Target, the bacterial YcfA-like protein: MDKRLLRLDSRKVIKILEKEGFKLSRKKGSHFQYVGYVKGQKMRVTVIVNQKRFAPKTLKSMIEQSGLSEREWLELMDE

Starting binder, a nanobody (residues numbered sequentially along each chain): EVQLVESGGGVVQPGGSLRLSCVASRIIFSYRTVAWYRQTPGNQRDWLATITPRGRLTYADSVKGRFTVSRDNAKNTVYLQMNSLRPEDTALYYCRDENREYWGQGTLVTVSS

In silico complex, binder last:
């Protein structure tokens, strides 16, 4: 995993998802589900809010849930 | 009620071009993810292209380099510019508001000699 991605916090993850057109669909405690479409496929990303950092496995899981590549996440960070 | 209306379909020869329009009522496209799809009889709708709220564009490999999406916020319209058309591009073309999962009625494109 690219080290730049390890600096993402919950706020930045949510901002990236919103830039890509995901919308908040459900809240359950600190677990917010964002829903969007990537390449015509419905994707659901669960974000634990108020996190200053994520464990690498958690971050990888959110990236995989989004249907976007690590490269795409890096590009969206620079926007 | 939200309505999406596609237009601009027609008959063209191979190698030709068409510009499709998708006009929305009761929503503002500048805040929406809008996608183009197409469907041939007996098949599922195929995703072609997407424009995100921030204007990021993505394309299916089958149309990349030939089709271009743009948005005119003043006219609340999303366009699909189709160039170098091929007979396999013959289909009913739909725009979709991905946030509401609502389809337009479609506009027919026929590419034949």
């Amino acid at each position: 995993m690219d080290k730049r991605l390890l600096r993402l916090d919950s706020r930045k993850v949510i901002k990236i998802l919103e830039k890509e057109g995901f919308k908040l669909s459900r809240k359950k405690g600190s677990h917010f589900q964002y829903v969007g479409y990537v390449k015509g496929q419905k994707m659901r990303v669960t974000v634990i809010v108020n996190q200053k950092r994520f464990a690498p496995k958690t971050l990888k899981s959110m990236i995989e849930q989004s249907g976007l590549s690590e490269r795409e996440w890096l590009e969206l960070m620079d926007e | 009620e939200v309505q999406l209306v596609e237009s601009g379909g027609g008959v063209v020869q191979p190698g030709g071009s068409l510009r499709l329009s998708c006009v929305a009522s009761r929503i503002i496209f500048s805040y929406r993810t809008v996608a183009w799809y197409r469907q041939t009889p007996g098949n599922q709708r195929d995703w072609l292209a997407t424009i995100t709220p921030r204007g990021r564009l993505t394309y299916a490999d089958s149309v990349k380099g030939r089709f271009t999406v743009s948005r005119d916020n003043a006219k609340n319209t999303v366009y699909l510019q189709m160039n170098s058309l091929r007979p396999e591009d013959t289909a009913l073309y739909y725009c979709r508001d991905e946030n509401r999962e609502y389809w337009g009625q479609g506009t027919l494109v026929t590419v034949s000699s």

All structures here are predicted, and every effect on binding is computed from them rather than measured.

## Variant 1: R56A

Binder R56, in CDR2, lies against target E20 and forms salt bridges with E20 and E72. The modeled complex suggests that R56A greatly loosens binding relative to the template, the best design so far, which here is the starting sequence. No reliable pose emerges. Alanine has neither the reach nor the charge to engage these glutamates, which likely explains the drop.

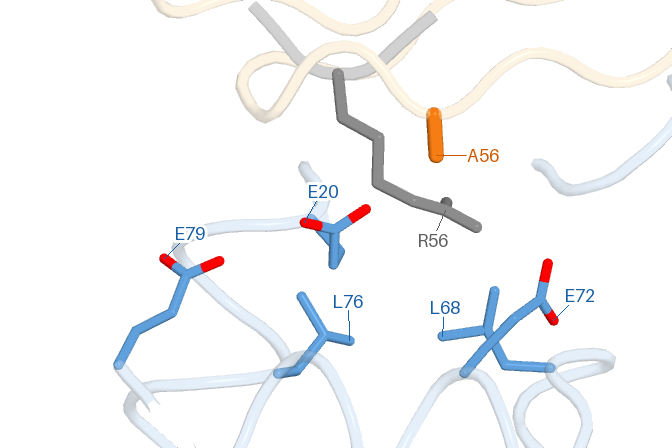
R56A near target E20 and E72, with the old side chain gray, the new one orange and target residues blue. Dashes in these pictures mark polar contacts in a single prediction; the text goes by what most predictions agree on, which may be fewer bonds.

## Variant 2: Y31H, R96I, E98D

Binder Y31 (CDR1) grazes target K23, while R96 and E98 (CDR3) rest against target Y37. In predicted binding, the template has a large advantage. The variant cannot be placed with confidence. Shortening both residues beside the target tyrosine may contribute, but the three mutations cannot be separated.

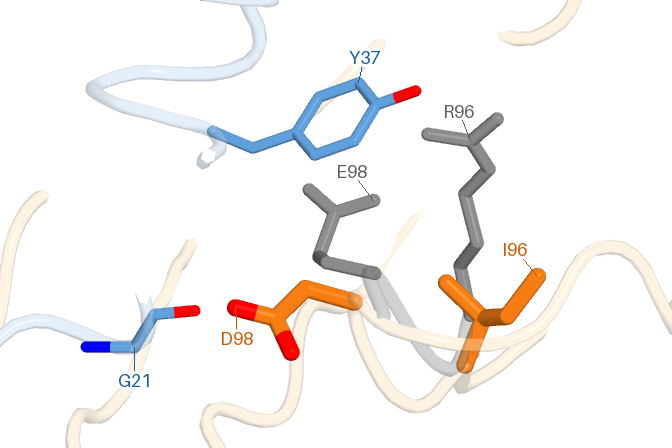
R96I and E98D with target G21 and Y37.

## Variant 3: E101F

Binder E101, in CDR3, sits against target Y37, hydrogen-bonds to it and forms a salt bridge with target K42. With E101F, the binder's predicted hold is much weaker, and its position becomes uncertain. Phenylalanine could in principle stack with a tyrosine, but it replaces neither polar interaction, so the carboxylate is probably what matters.

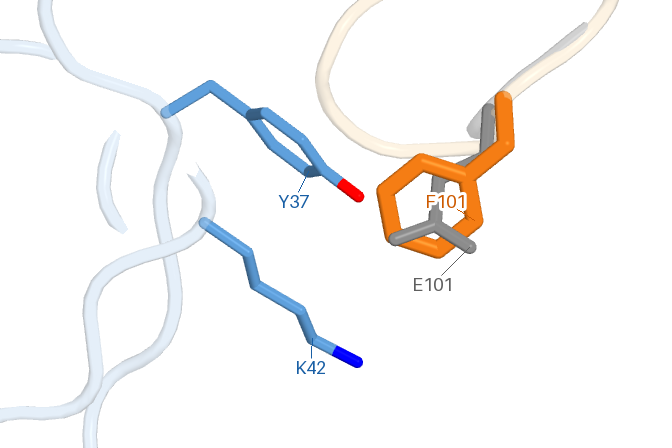
E101F with target Y37 and K42.

## Variant 4: T33V, P53S, R56K

Binder T33 (CDR1) brushes target E20 and G21, P53 (CDR2) rests on G21, and R56 pairs with E20 and E72. With these mutations, modeled binding gets much worse, leaving no dependable pose. Lysine keeps the positive charge but lacks arginine's broad hydrogen-bonding head. That may matter, though the other two mutations could equally be responsible.

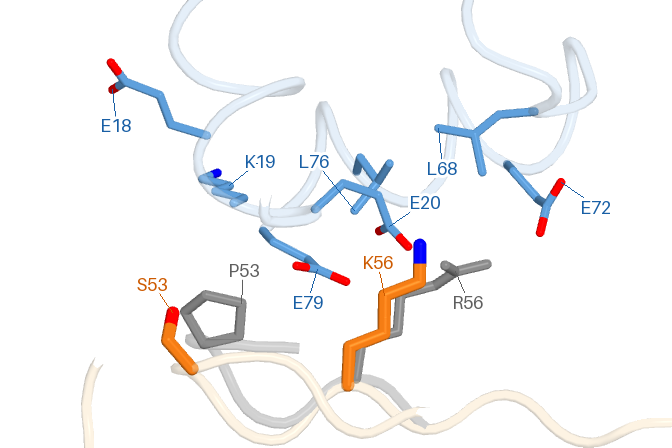
R56K and P53S overlaid on the template's pose, near target K19, E20 and E72.

## Variant 5: T52Y, R54N, R56Y

All three positions are in CDR2: T52 contacts target E20, R54 contacts K19, and R56 bridges to E20 and E72. The combination is predicted to be strongly unfavorable, and no clear binding mode remains. The loop loses two positive charges and gains two bulky rings, either of which could disrupt its fit against the target helix.

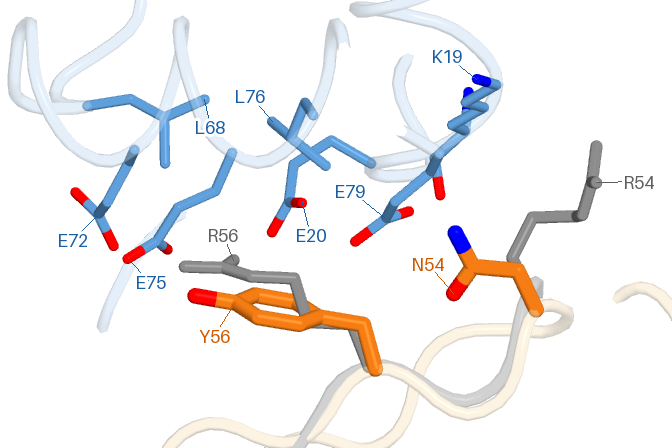
R56Y and R54N overlaid on the template's pose, near target K19, E20 and E72.

## Variant 6: R32D

Binder R32, in CDR1, has no consistent contact with the target. Checked in silico, R32D looks like an upgrade. The new aspartate forms a salt bridge with target K23, on a strand. The gain plausibly comes from replacing a like charge near this lysine with an opposite one. R32D is carried into the template.

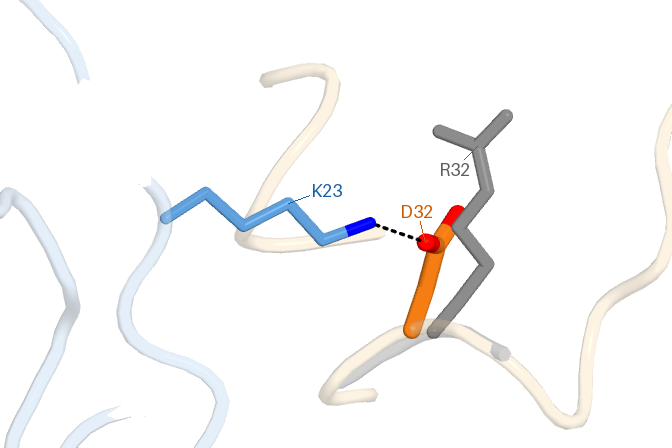
R32D with target K23.

## Variant 7: P53L

In the new template, binder P53 only grazes target G21. The modeled complex suggests that P53L loosens binding. Leucine makes just a glancing contact with target E18. These faint contacts do not explain the loss, though proline may help hold CDR2 in shape. The template keeps P53.

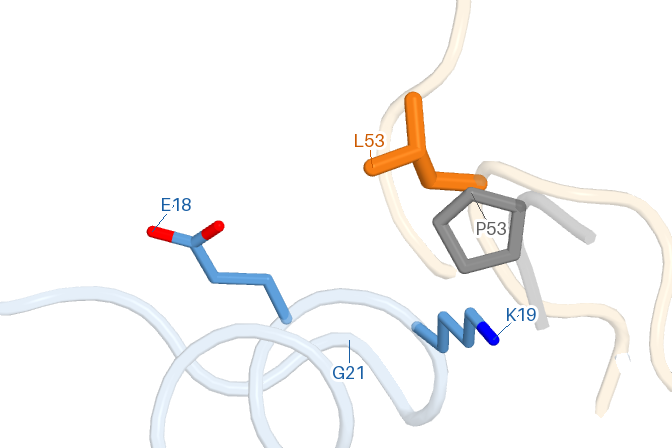
P53L with target E18, K19 and G21.

## Variant 8: T33K, R56Y, E101M

Binder T33 lightly touches target E20 and G21, R56 now forms salt bridges with E20, E72 and E75, and E101 engages target Y37 and K42. The predicted comparison goes to the template by a wide margin. The variant has no trustworthy pose. Losing charge pairs in both CDR2 and CDR3 is a likely cause, although no mutation is isolated.

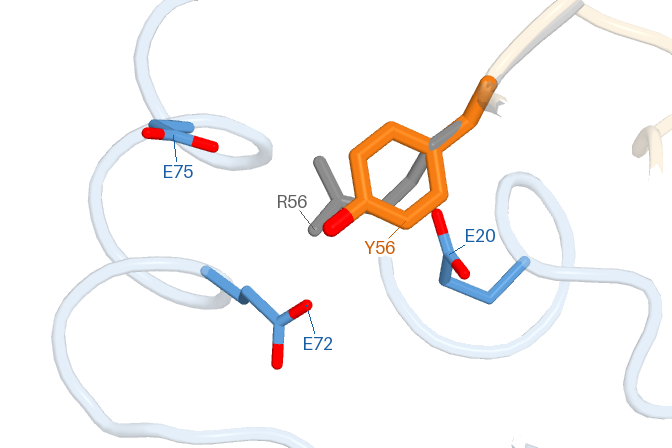
R56Y overlaid on the template's pose, with target E20, E72 and E75.

## Variant 9: I28S, S30R, N99D

Binder I28 and S30, in CDR1, make no regular target contact. N99, in CDR3, lies against target K23 and hydrogen-bonds to the backbone of G21. In this variant, the binder's predicted hold is stronger.

D99 stays against K23 and forms a salt bridge with it, while the G21 hydrogen bond and the bridge from binder D32 disappear. S28 and R30 still make no regular contact. Position 99 may be the better place for an acid facing K23, but indirect effects of the CDR1 mutations cannot be excluded. All three join R32D in the template.

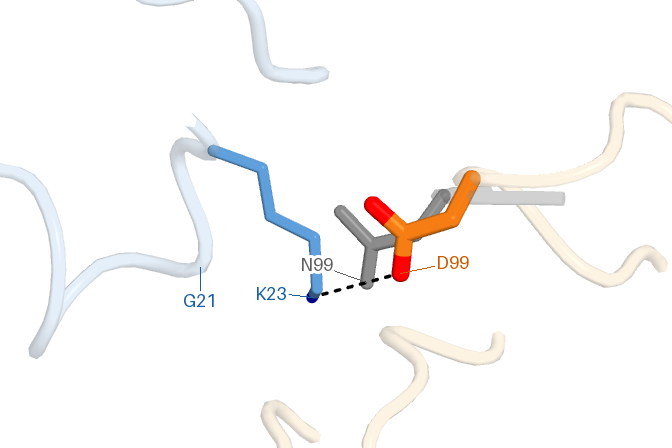
N99D with target G21 and K23.

## Variant 10: T52N, E98Y, R100N

Binder T52 sits against target E20 and G21, E98 against target Y37, and R100 (CDR3) has no stable contact. Modeled binding gets much worse with this set, and the complex is no longer well defined. A poorer fit at 52 or crowding by tyrosine at 98 is possible, but the cause is unresolved.

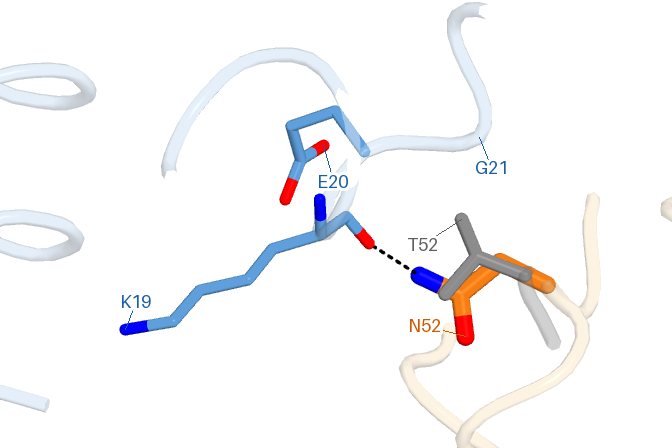
T52N with target K19, E20 and G21.

## Variant 11: R56I

In the current template, binder R56 lies against target E20 and L76, both helical, and keeps its salt bridge with E20. R56I is computed to be very unfavorable, with no convincing pose. Isoleucine might seem a match for L76, but a short, branched hydrocarbon apparently cannot replace a long side chain that also pairs with the glutamate.

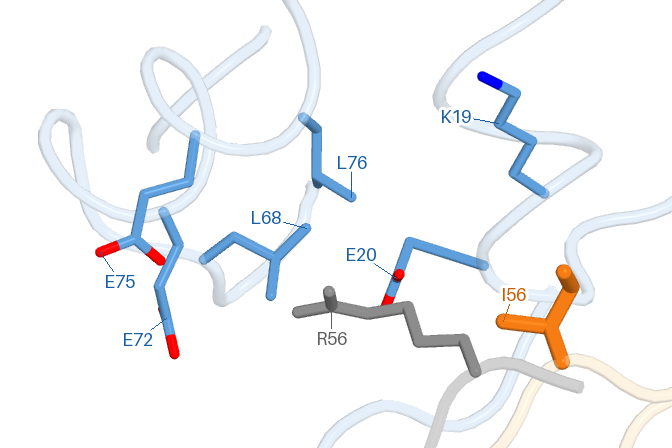
R56I near target E20, E72 and L76.

## Variant 12: R56G

This mutation removes the side chain that contacts target E20 and L76. In silico, it looks like a downgrade. G56 only skims target K19 and E20, and binder R96 loses its hydrogen bond to target Y37. The missing E20 salt bridge is again the likely cost. The contacts do not explain why glycine keeps a pose when alanine and isoleucine do not.

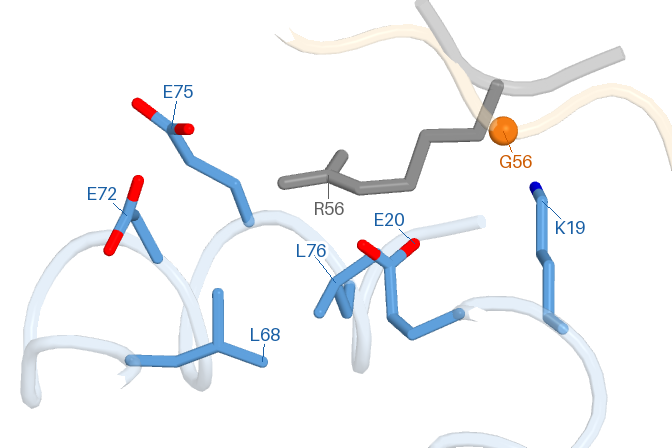
R56G near target K19, E20 and L76.

## Variant 13: T33V, P53W, E101D

Binder T33 brushes target G21, P53 brushes K23, and E101 bonds with target Y37 and K42. The model suggests that these mutations loosen binding sharply, and it finds no reliable arrangement. Aspartate may be too short to reach both partners, or tryptophan too large for position 53; this variant cannot distinguish the two.

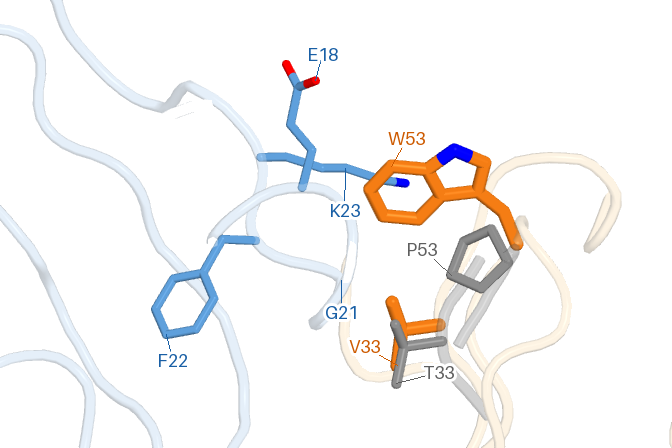
P53W and T33V with target E18, G21, F22 and K23.

## Variant 14: R96M

Binder R96 lies against target Y37 and hydrogen-bonds to it. For predicted binding, the advantage goes to the template. Methionine preserves the contact with the tyrosine but loses the hydrogen bond. Since it is also long and flexible, the result suggests that arginine's polar tip contributes beyond filling space.

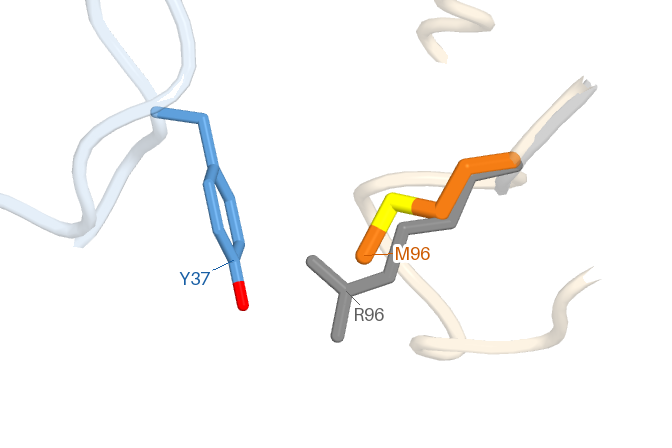
R96M with target Y37.

## Variant 15: D32S, T52F, R54K

Binder D32 now only grazes target K23, T52 contacts E20 and G21, and R54 lies along K19. The variant's modeled hold is much weaker.

S32 has no consistent contact, F52 keeps E20 but not G21, and K54 hardly reaches K19. Binder P53 settles onto G21, while binder Y31 loses a backbone hydrogen bond to K23. CDR1 and CDR2 seem to seat differently, though no single mutation can be blamed.

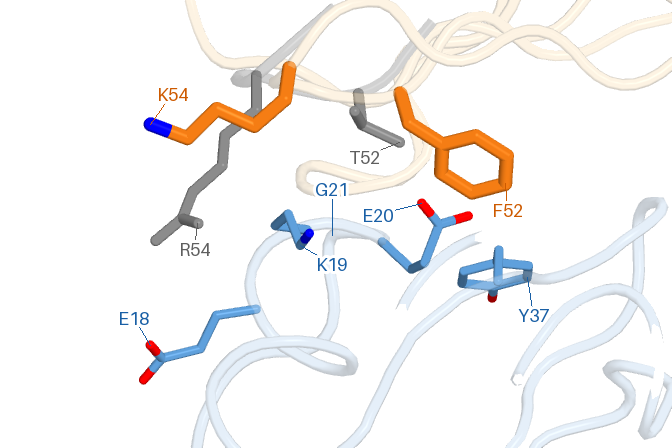
T52F and R54K near target K19, E20 and G21.

## Variant 16: E98D

Binder E98 rests against target Y37. With E98D, predicted binding stays about where it was. Aspartate keeps the same contact and charge, so the extra methylene appears unnecessary. This also makes E98D a less likely cause of the drop in variant 2, although the template has since changed. E98 is retained.

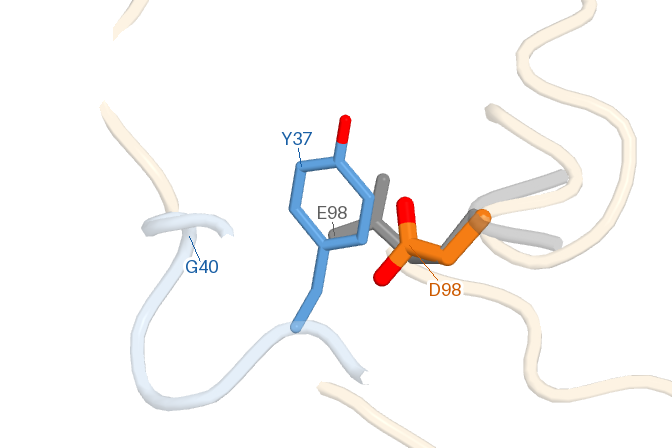
E98D with target Y37 and G40.

## Variant 17: R54E, R56Y, R96V

These mutations replace three binder arginines: R54 against target K19, R56 against E20 and L76, and R96 against target Y37. The predicted effect is strongly unfavorable, with no well-supported pose. Glutamate might have paired with K19, but any benefit is hidden by simultaneous changes at 56 and 96, both already sensitive to single mutations.

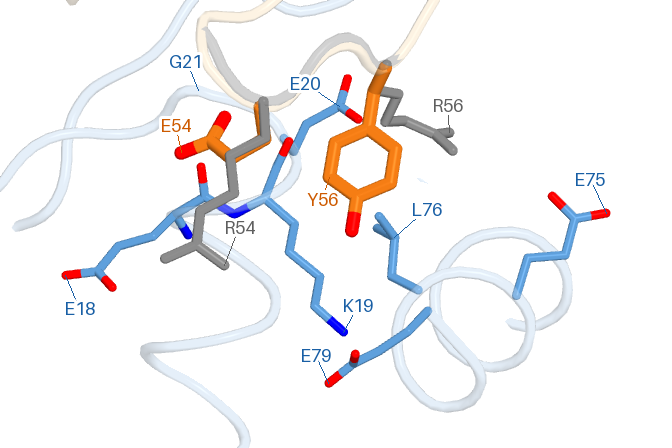
R56Y and R54E overlaid on the template's pose, near target K19, E20 and L76.

## Variant 18: E101F

This mutation is now made on the current template, where binder E101 still bonds with target Y37 and K42. In silico, it looks like a major downgrade, again without a settled pose. The mutations acquired since variant 3 apparently cannot make up for the lost hydrogen bond and salt bridge.

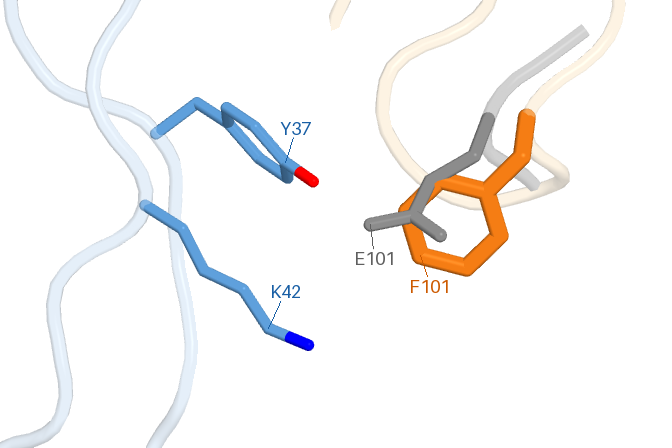
E101F in the current template, with target Y37 and K42.

## Variant 19: T33S, R56N, R96L

Binder T33 grazes target G21, R56 engages E20 and L76, and R96 hydrogen-bonds to target Y37. The modeled complex suggests much looser binding.

S33 still grazes G21, N56 offers E20 a hydrogen bond in place of the salt bridge, and L96 has no steady contact. Binder E101 no longer lies against target Y37. Binder D32 regains its bridge to K23, and the binder's own Y37 trades side-chain contact with target G40 for a hydrogen bond to its backbone. These gains probably cannot offset the losses around target E20 and Y37.

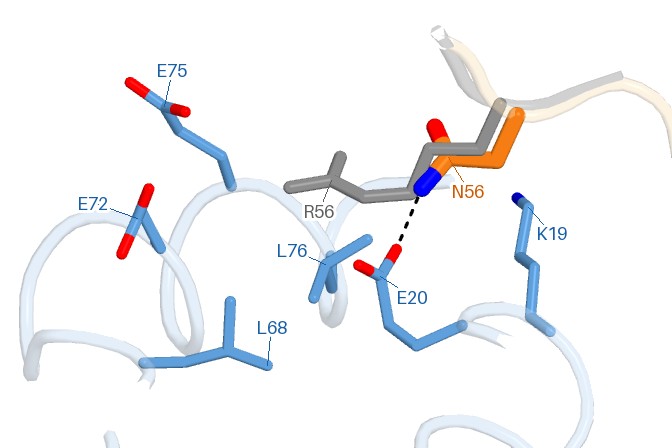
R56N near target K19, E20 and L76.

## What the predictions favor

The best design is variant 9, carrying I28S, S30R, R32D and N99D. Its predicted binding is far better than that of the start, though the modeled interface is only moderately confident.

Final sequence: EVQLVESGGGVVQPGGSLRLSCVASRISFRYDTVAWYRQTPGNQRDWLATITPRGRLTYADSVKGRFTVSRDNAKNTVYLQMNSLRPEDTALYYCRDEDREYWGQGTLVTVSS

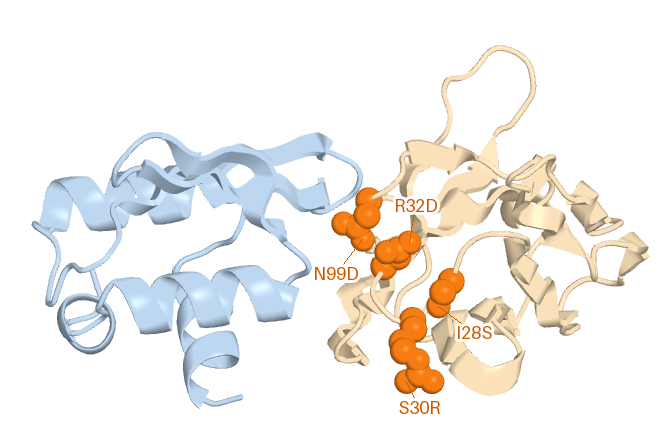
The final complex, with the target pale blue, the binder pale orange and side chains that differ from the start as orange spheres.

The predictions favor matched charges at three places. Target E20 is best served by arginine at binder 56, which also reaches L76. Target K42 and Y37 favor glutamate at 101. Target K23 favors a nearby acid: aspartate at 32 helps alone, and aspartate at 99 supplies the salt bridge in the final design, where binder Y31 adds a backbone hydrogen bond.

Around target Y37, the models prefer a long hydrogen-bond donor, arginine, at 96 and accept either acid at 98. In CDR2, proline is preferred to leucine at 53. T52 covers target E20 and G21, and R54 covers K19, but neither was mutated alone. The binder's framework Y37 and W47, never varied, cover the target loop at K39 and G40.

The predictions argue against nonpolar replacements at 56, 96 and 101, and against restoring arginine at 32. Bulky rings in CDR2 also fare poorly, though only ever tried alongside other mutations.